# Mutations in a nanobody designed against a Lentzea HEAT repeat-containing protein

The starting design was a nanobody (VHH) modelled with all three CDRs against a largely helical surface of a HEAT repeat-containing protein from Lentzea.

Starting design: DVQLVESGGGLVQPGGSLRLSCAASGFTGIPSFMGWFRQAPGKEREFIGAITWLGGTTYYAVSEKGRFTISRDNSKNTLYLQMNSLRPEDTAVYYCAAQEVFTDEDGDFSSRDYWGQGTLVTVSS

Target: MHRTEDRIALLRQALRSPDVWQVSAALAYVAEKLEPEHRAALVPDLVELCASPLWASDAREVLERI

Folding the sequences together gives this model.
Amino acid sequence: MHRTEDRIALLRQALRSPDVWQVSAALAYVAEKLEPEHRAALVPDLVELCASPLWASDAREVLERI
Amino acid sequence: DVQLVESGGGLVQPGGSLRLSCAASGFTGIPSFMGWFRQAPGKEREFIGAITWLGGTTYYAVSEKGRFTISRDNSKNTLYLQMNSLRPEDTAVYYCAAQEVFTDEDGDFSSRDYWGQGTLVTVSS
Repeated sequence: MHRTEDRIALLRQALRSPDVWQVSAALAYVAEKLEPEHRAALVPDLVELCASPLWASDAREVLERI
Repeated sequence: DVQLVESGGGLVQPGGSLRLSCAASGFTGIPSFMGWFRQAPGKEREFIGAITWLGGTTYYAVSEKGRFTISRDNSKNTLYLQMNSLRPEDTAVYYCAAQEVFTDEDGDFSSRDYWGQGTLVTVSS
């Protein structure tokens, strides 16, 4: 049994990962699977990714869907 | 079921070009990542590059040095790898891979990887 806070923590950890597979998975999950009412918790992490040349486009896309 | 089928491999002379295709079907979730890997005899599998589904951003391993281009055709759900200026050291089995994300039965953020069977590229004179 997992609480929403635990899932948010796992997503945050993945968004900060050096592994491109983990970052990409977390972004897609936030955009398409995470309940809309919980997406706001990840806004600070998404904003940080907007500074990444690698992830900026994806992070902006996710933020637009919030 | 998700299936990834690579094609386009074969024998090519040094300096030549090949275009590999990866036909994807059977997705029930959202593909987070589609990419190309290769494995030369006796070596570890090597990341070549990928394209994100969400933002369409392409990533390349620094080692390929601009000779390879990844693209996709959204109407056919097909990933491509254009390889130019091929060298004998590019000889390998090339794999297409995709990642799907989901909420598992315990309610956790999770992901699943899918791999094709591979297509052999041989670069030799």

Residues are numbered sequentially along each chain, not by an antibody scheme. Binder F33, F37 and Q99 gathered around target W21, while CDR2 hydrogen-bonded to target D58. In CDR3, V101 and T103 lay against target Y29, and F109 occupied a hydrophobic patch beside it. All structures and binding effects described here were computed, not measured. Each variant was compared with its parent, the best design up to that point.

## 1. Position 101

The first mutation was V to A at position 101, where valine touched target A25, A28 and Y29. Predicted affinity fell, and valine was kept. Alanine no longer reached target A28, a loss that may have outweighed new contacts between binder L54 and target D58.

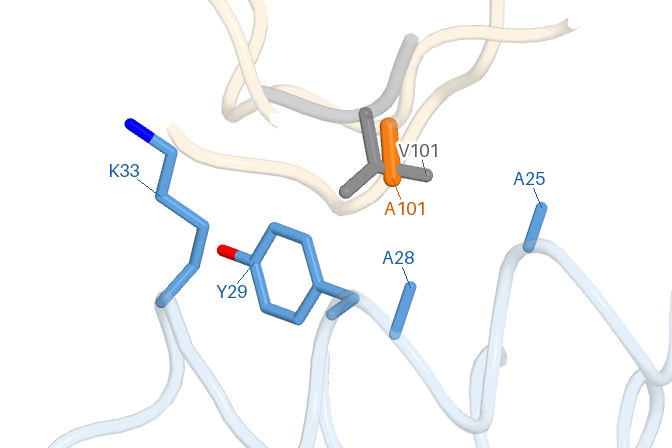
V to A at position 101 beside target A25, A28 and Y29, with the old side chain gray, the new one orange and target residues blue. Here and below, any dashes link polar atoms that lie close in one sampled model; the text goes by what most predictions agree on, which may be fewer bonds.

## 2. Position 30

In CDR1, I to V at position 30 shortened a side chain resting on target E32. Predicted binding was essentially unchanged, so the parent stayed. Valine touched target E32 and K33, suggesting that the extra methyl group was dispensable.

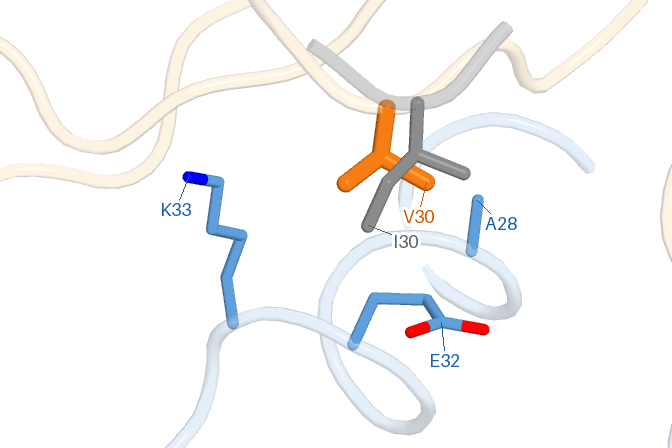
I to V at position 30, with target A28, E32 and K33.

## 3. Positions 30 and 109

This variant combined I to Y at position 30, beside target E32, with F to I at position 109, whose ring contacted target L11, A14, A25, A26 and Y29. It was predicted to bind far worse and was dropped. The nanobody could not be placed reliably. Loss of the ring's broad packing was a plausible cause, although the bulky tyrosine may have contributed.

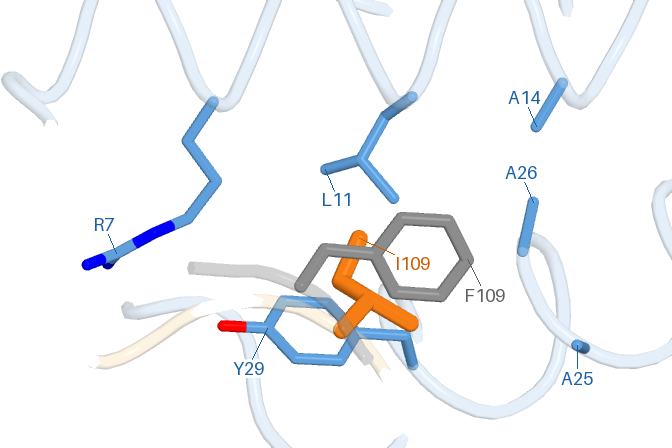
F to I at position 109, with target L11, A14, A25, A26 and Y29.

## 4. Positions 55 and 113

G to A at position 55 was paired with D to I at position 113. The glycine backbone hydrogen-bonded to target D58, while the aspartate had no stable partner on the target. Predicted binding improved, and this variant became the parent.

Alanine kept the backbone bond and packed against target S57 and D58, and isoleucine reached target W21. Binder S32 and F33 gained hydrogen bonds to target S24, while binder V101 lost contact with target A28. Added nonpolar packing probably helped, but neither mutation could be credited alone.

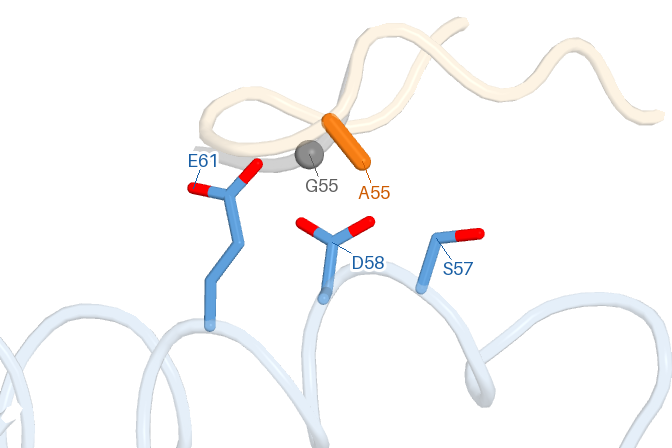
G to A at position 55, with target S57, D58 and E61.

## 5. Positions 54 and 103

The mutations were L to I at position 54 and T to R at position 103. Leucine lay against target D58 and bonded to it through the backbone; threonine touched and hydrogen-bonded to target Y29. Predicted affinity fell sharply, and neither was retained.

Isoleucine added target L27 and E61, and arginine added target K33 and a salt bridge to target E35. Binder F109 lost target A26, but the contacts did not readily explain so large a decline.

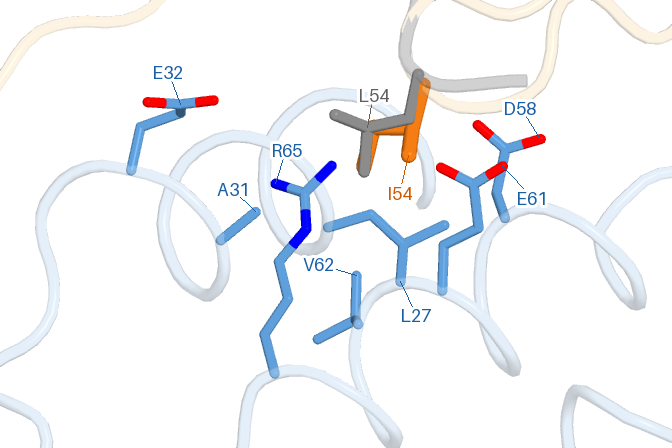
L to I at position 54, with target L27, D58 and E61.

## 6. Positions 103 and 113

T to F at position 103 replaced a hydrogen-bond partner of target Y29, and I to Y at position 113 enlarged a neighbour of target W21. The result was a much poorer predicted binder and was discarded. No dependable binding geometry emerged. The missing threonine hydroxyl or crowding by either ring could have been responsible.

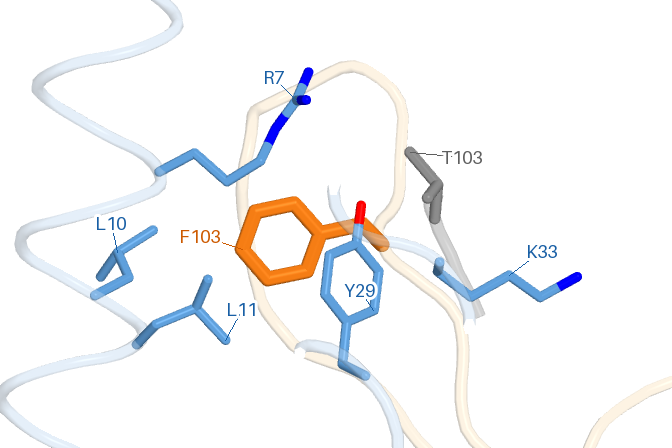
T to F at position 103, with target R7, Y29 and K33.

## 7. Position 101

V to Y at position 101 altered a residue lying against target A25 and Y29. Predicted binding was greatly reduced, and the parent stood. The modelled complex was too uncertain to assign contacts; tyrosine was probably too large for a site so close to the target helix.

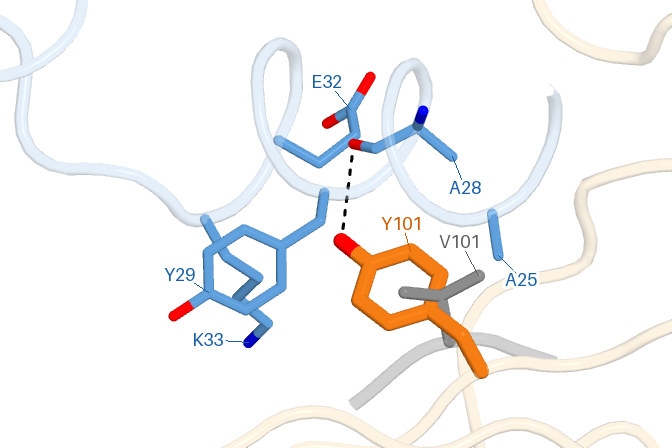
V to Y at position 101, with target A25, A28 and Y29.

## 8. Positions 30 and 101

I to V at position 30 and V to A at position 101 were now made together. In the parent, the isoleucine touched target E32 and K33, and the valine touched target A25 and Y29. The pair was predicted to bind better, and both mutations were carried forward.

These contacts persisted and binder V30 added target A28, although binder S32 lost its hydrogen bonds to target S24. Two smaller side chains may have fitted the helix more closely. Neither had helped singly in the starting design, so the benefit apparently depended on their pairing or on the mutations acquired since.

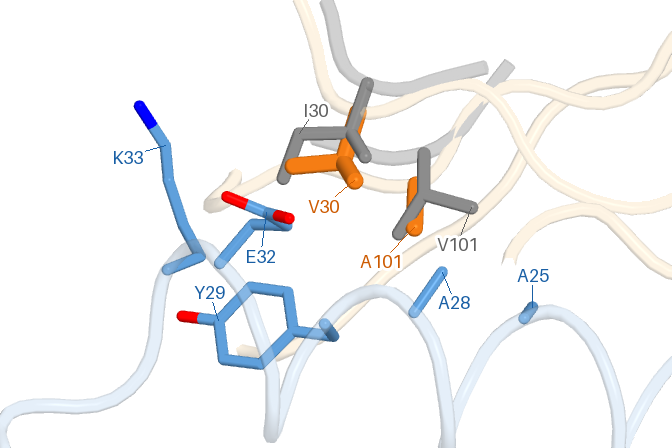
I to V at position 30 and V to A at position 101, with target A25, A28, Y29, E32 and K33.

## 9. Position 33

F to Y at position 33 added a hydroxyl to a ring that contacted target V20, W21, S24 and W55. Predicted affinity decreased, so phenylalanine remained. Tyrosine lost target V20 and W55, along with a backbone hydrogen bond to target S24. This mostly nonpolar site seemed to accommodate the hydroxyl poorly.

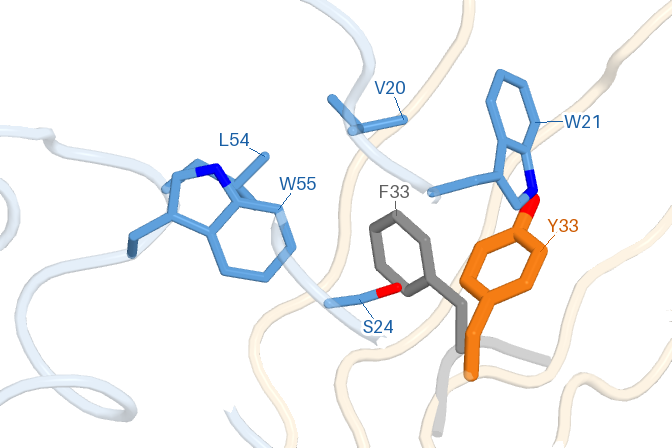
F to Y at position 33, with target V20, W21, S24 and W55.

## 10. Positions 32 and 102

S to R at position 32 accompanied F to Y at position 102. Serine only grazed target S24, A25 and A28, as phenylalanine did target Y29. The variant was predicted to bind much worse and was set aside.

Arginine packed against target A28 and formed a salt bridge with target E32, while binder V30 lost both of these partners and target K33. Tyrosine remained peripheral. Arginine may have displaced its neighbour, though it was not tested alone.

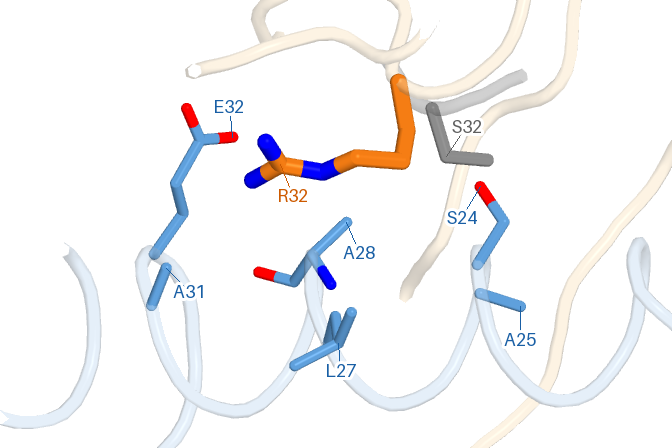
S to R at position 32, with target S24, A28 and E32.

## 11. Position 99

Q to E at position 99 changed a residue that lay on target W21 and A25 and hydrogen-bonded to the backbone of the former. Predicted affinity rose, making this the new parent. Glutamate preserved the packing but bonded instead to target S24 and the backbone of target A25. A carboxylate is a strong hydrogen-bond acceptor and may have suited these donors better than the similarly sized amide.

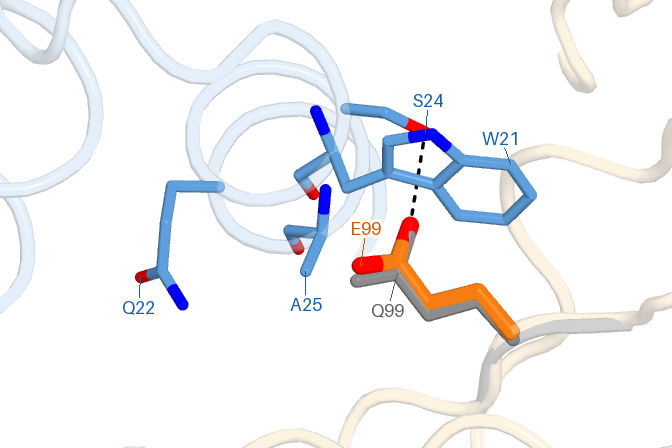
Q to E at position 99, with target W21, S24 and A25.

## 12. Positions 55 and 109

A to Q at position 55, against target S57 and D58, was combined with F to M at position 109, in the patch spanning target L10, L11, A14, A25, A26 and Y29. Predicted binding dropped steeply, and both were rejected. The complex had no reliable arrangement. As in variant 3, removing the aromatic ring was a possible cause, confounded by a second mutation.

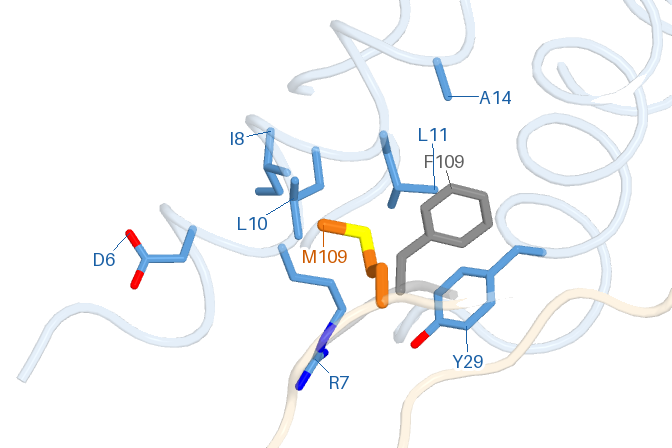
F to M at position 109, overlaid on the parent's pose, with target L10, L11, A14 and Y29.

## 13. Position 101

A to V at position 101 restored the original residue where alanine touched target A25 and Y29. This was a poorer predicted binder, and alanine was kept. Valine regained target A28, so lost contacts were not the explanation. The preference was opposite to that in variant 1, perhaps because binder V30 now also lay against target A28 and left less room.

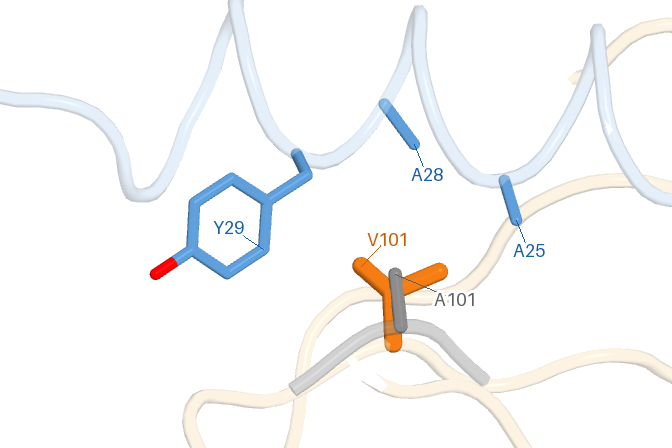
A to V at position 101, with target A25, A28 and Y29.

## 14. Positions 32 and 52

S to W at position 32 was made alongside T to R at position 52. Serine skimmed target S24, A25 and A28; threonine touched target W55 and hydrogen-bonded to target D58. Predicted affinity fell markedly, leaving the parent in place.

Tryptophan covered target A28, A31 and E32, and arginine formed salt bridges with target D58 and E61. However, binder V30 lost target A28 and E32, and binder F33 lost its bond to target S24. Either large residue may have disturbed the existing fit.

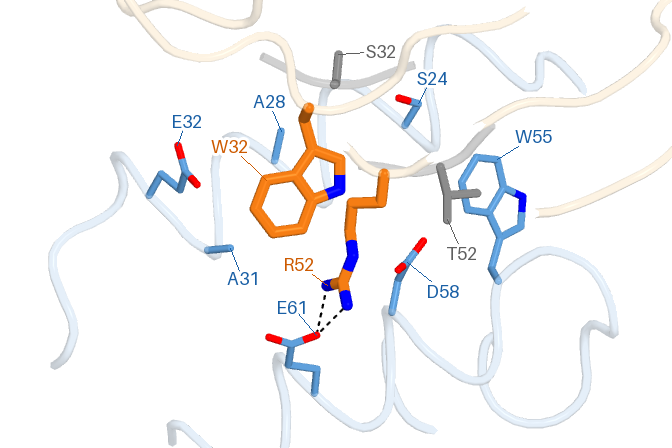
T to R at position 52 and S to W at position 32, with target A28, E32, D58 and E61.

## 15. Position 103

T to Y at position 103 replaced the threonine hydrogen-bonded to target Y29. Predicted binding was reduced, and the mutation was not adopted. Tyrosine contacted target R7, L10, L11 and Y29, and bonded to the backbone of target R7 instead. Binder G107 and E99 each lost a hydrogen bond, suggesting that the added packing came at the expense of well-placed polar contacts.

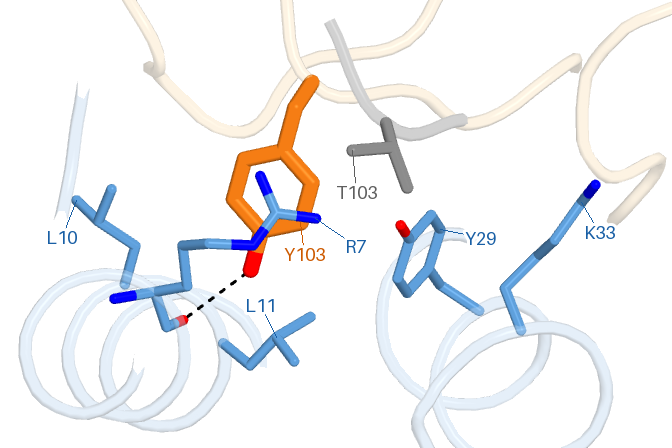
T to Y at position 103, with target R7, L10, L11 and Y29.

## 16. Position 55

A to T at position 55 enlarged the residue resting on target S57 and D58. Predicted affinity stayed about level, and alanine was retained. Threonine added side-chain hydrogen bonds to both, which may only have repaid the cost of removing water from these groups.

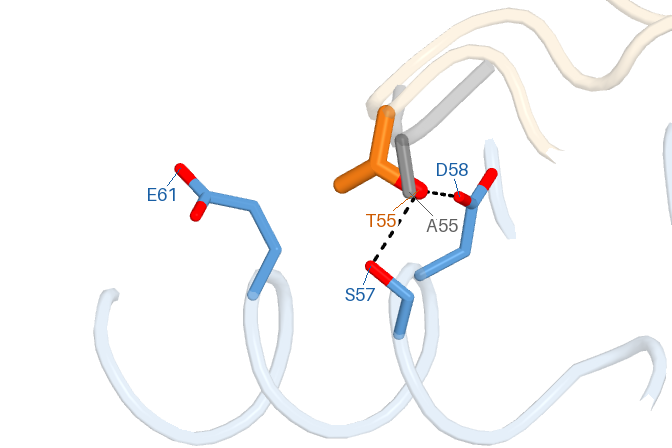
A to T at position 55, with target S57, D58 and E61.

## 17. Position 32

S to N at position 32 changed only the serine in light contact with target S24, A25 and A28. The variant was a far poorer predicted binder, so serine stayed. Asparagine touched target A28 and hydrogen-bonded to target S24, while binder F33 lost its own bond to that serine and binder Y59 lost target V20. Even modest extra bulk here appeared to upset neighbouring contacts.

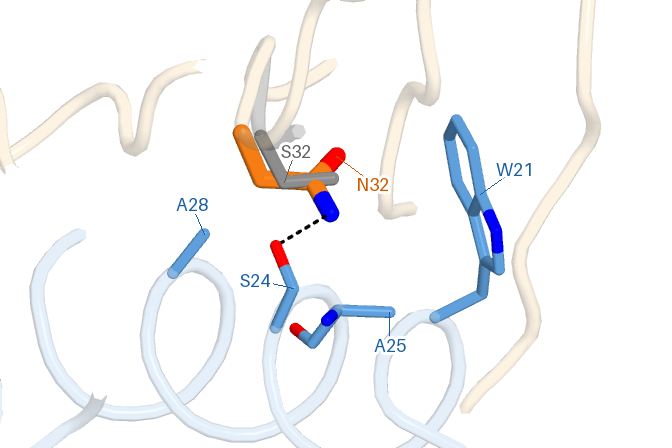
S to N at position 32, with target S24, A25 and A28.

## 18. Positions 33 and 99

F to Y at position 33 was joined by E to D at position 99. Both parent residues packed against target W21 and hydrogen-bonded to target S24. Predicted binding was much reduced, and the parent was kept.

Tyrosine retained only target W21, which binder F37 no longer touched, and aspartate scarcely reached target A25. The shorter acid probably compounded the penalty seen earlier for tyrosine alone.

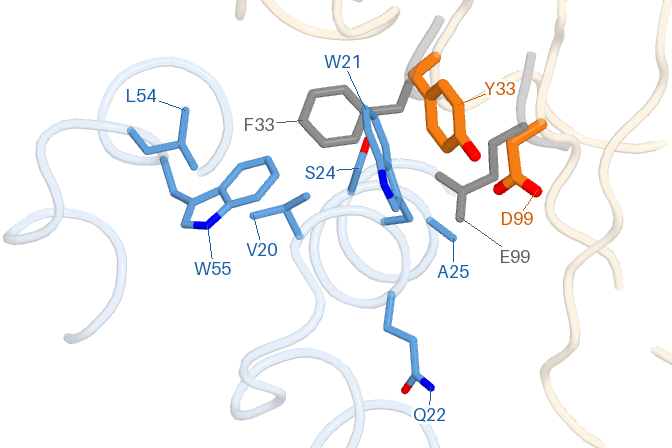
F to Y at position 33 and E to D at position 99, with target W21, S24, A25 and W55.

## 19. Position 33

F to M at position 33 put a flexible chain in place of the ring among target V20, W21, S24 and W55. Predicted binding was little changed, and phenylalanine was retained. Methionine packed against all but target W55 and lacked the backbone bond to target S24, while CDR2 contacts rearranged. Hydrophobicity therefore seemed more important here than aromaticity.

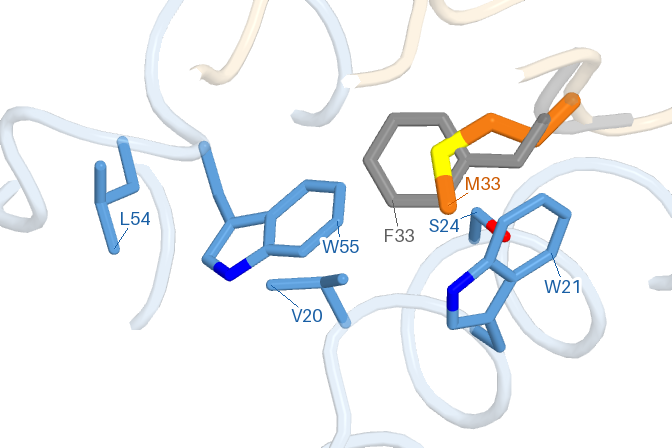
F to M at position 33, with target V20, W21, S24 and W55.

## The final design and the target's preferences

Variant 11 was the best design overall, with a confidently modelled interface and far better predicted binding than the start. It carried I to V at position 30, G to A at position 55, Q to E at position 99, V to A at position 101 and D to I at position 113.

Final design: DVQLVESGGGLVQPGGSLRLSCAASGFTGVPSFMGWFRQAPGKEREFIGAITWLAGTTYYAVSEKGRFTISRDNSKNTLYLQMNSLRPEDTAVYYCAAEEAFTDEDGDFSSRIYWGQGTLVTVSS

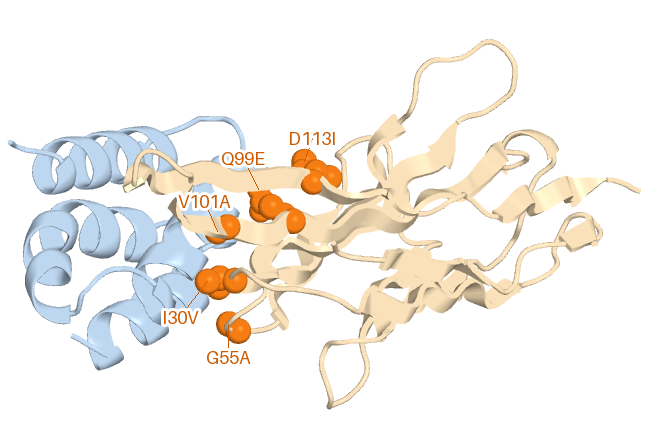
The final complex, with the target pale blue, the binder pale orange and side chains that differ from the start as orange spheres.

The predictions favored two hydrophobic centres: binder F109 in the patch around target L11 and Y29, and binder F33, F37, F47 and I113 around target W21. Position 33 accepted methionine but disfavored tyrosine. The preferred polar contacts came from glutamate at 99, long enough to reach target S24, threonine at 103 facing target Y29, and binder T52 and the CDR2 backbone around target D58.

Compact residues were favored against the target helices: valine at 30 together with alanine at 101, serine at 32, and alanine or threonine at 55. The predictions argued against enlarging positions 32, 101 or 103 and, from paired mutations only, against replacing binder F109. New salt bridges or extra packing did not improve predicted binding when large side chains brought them at the cost of established contacts.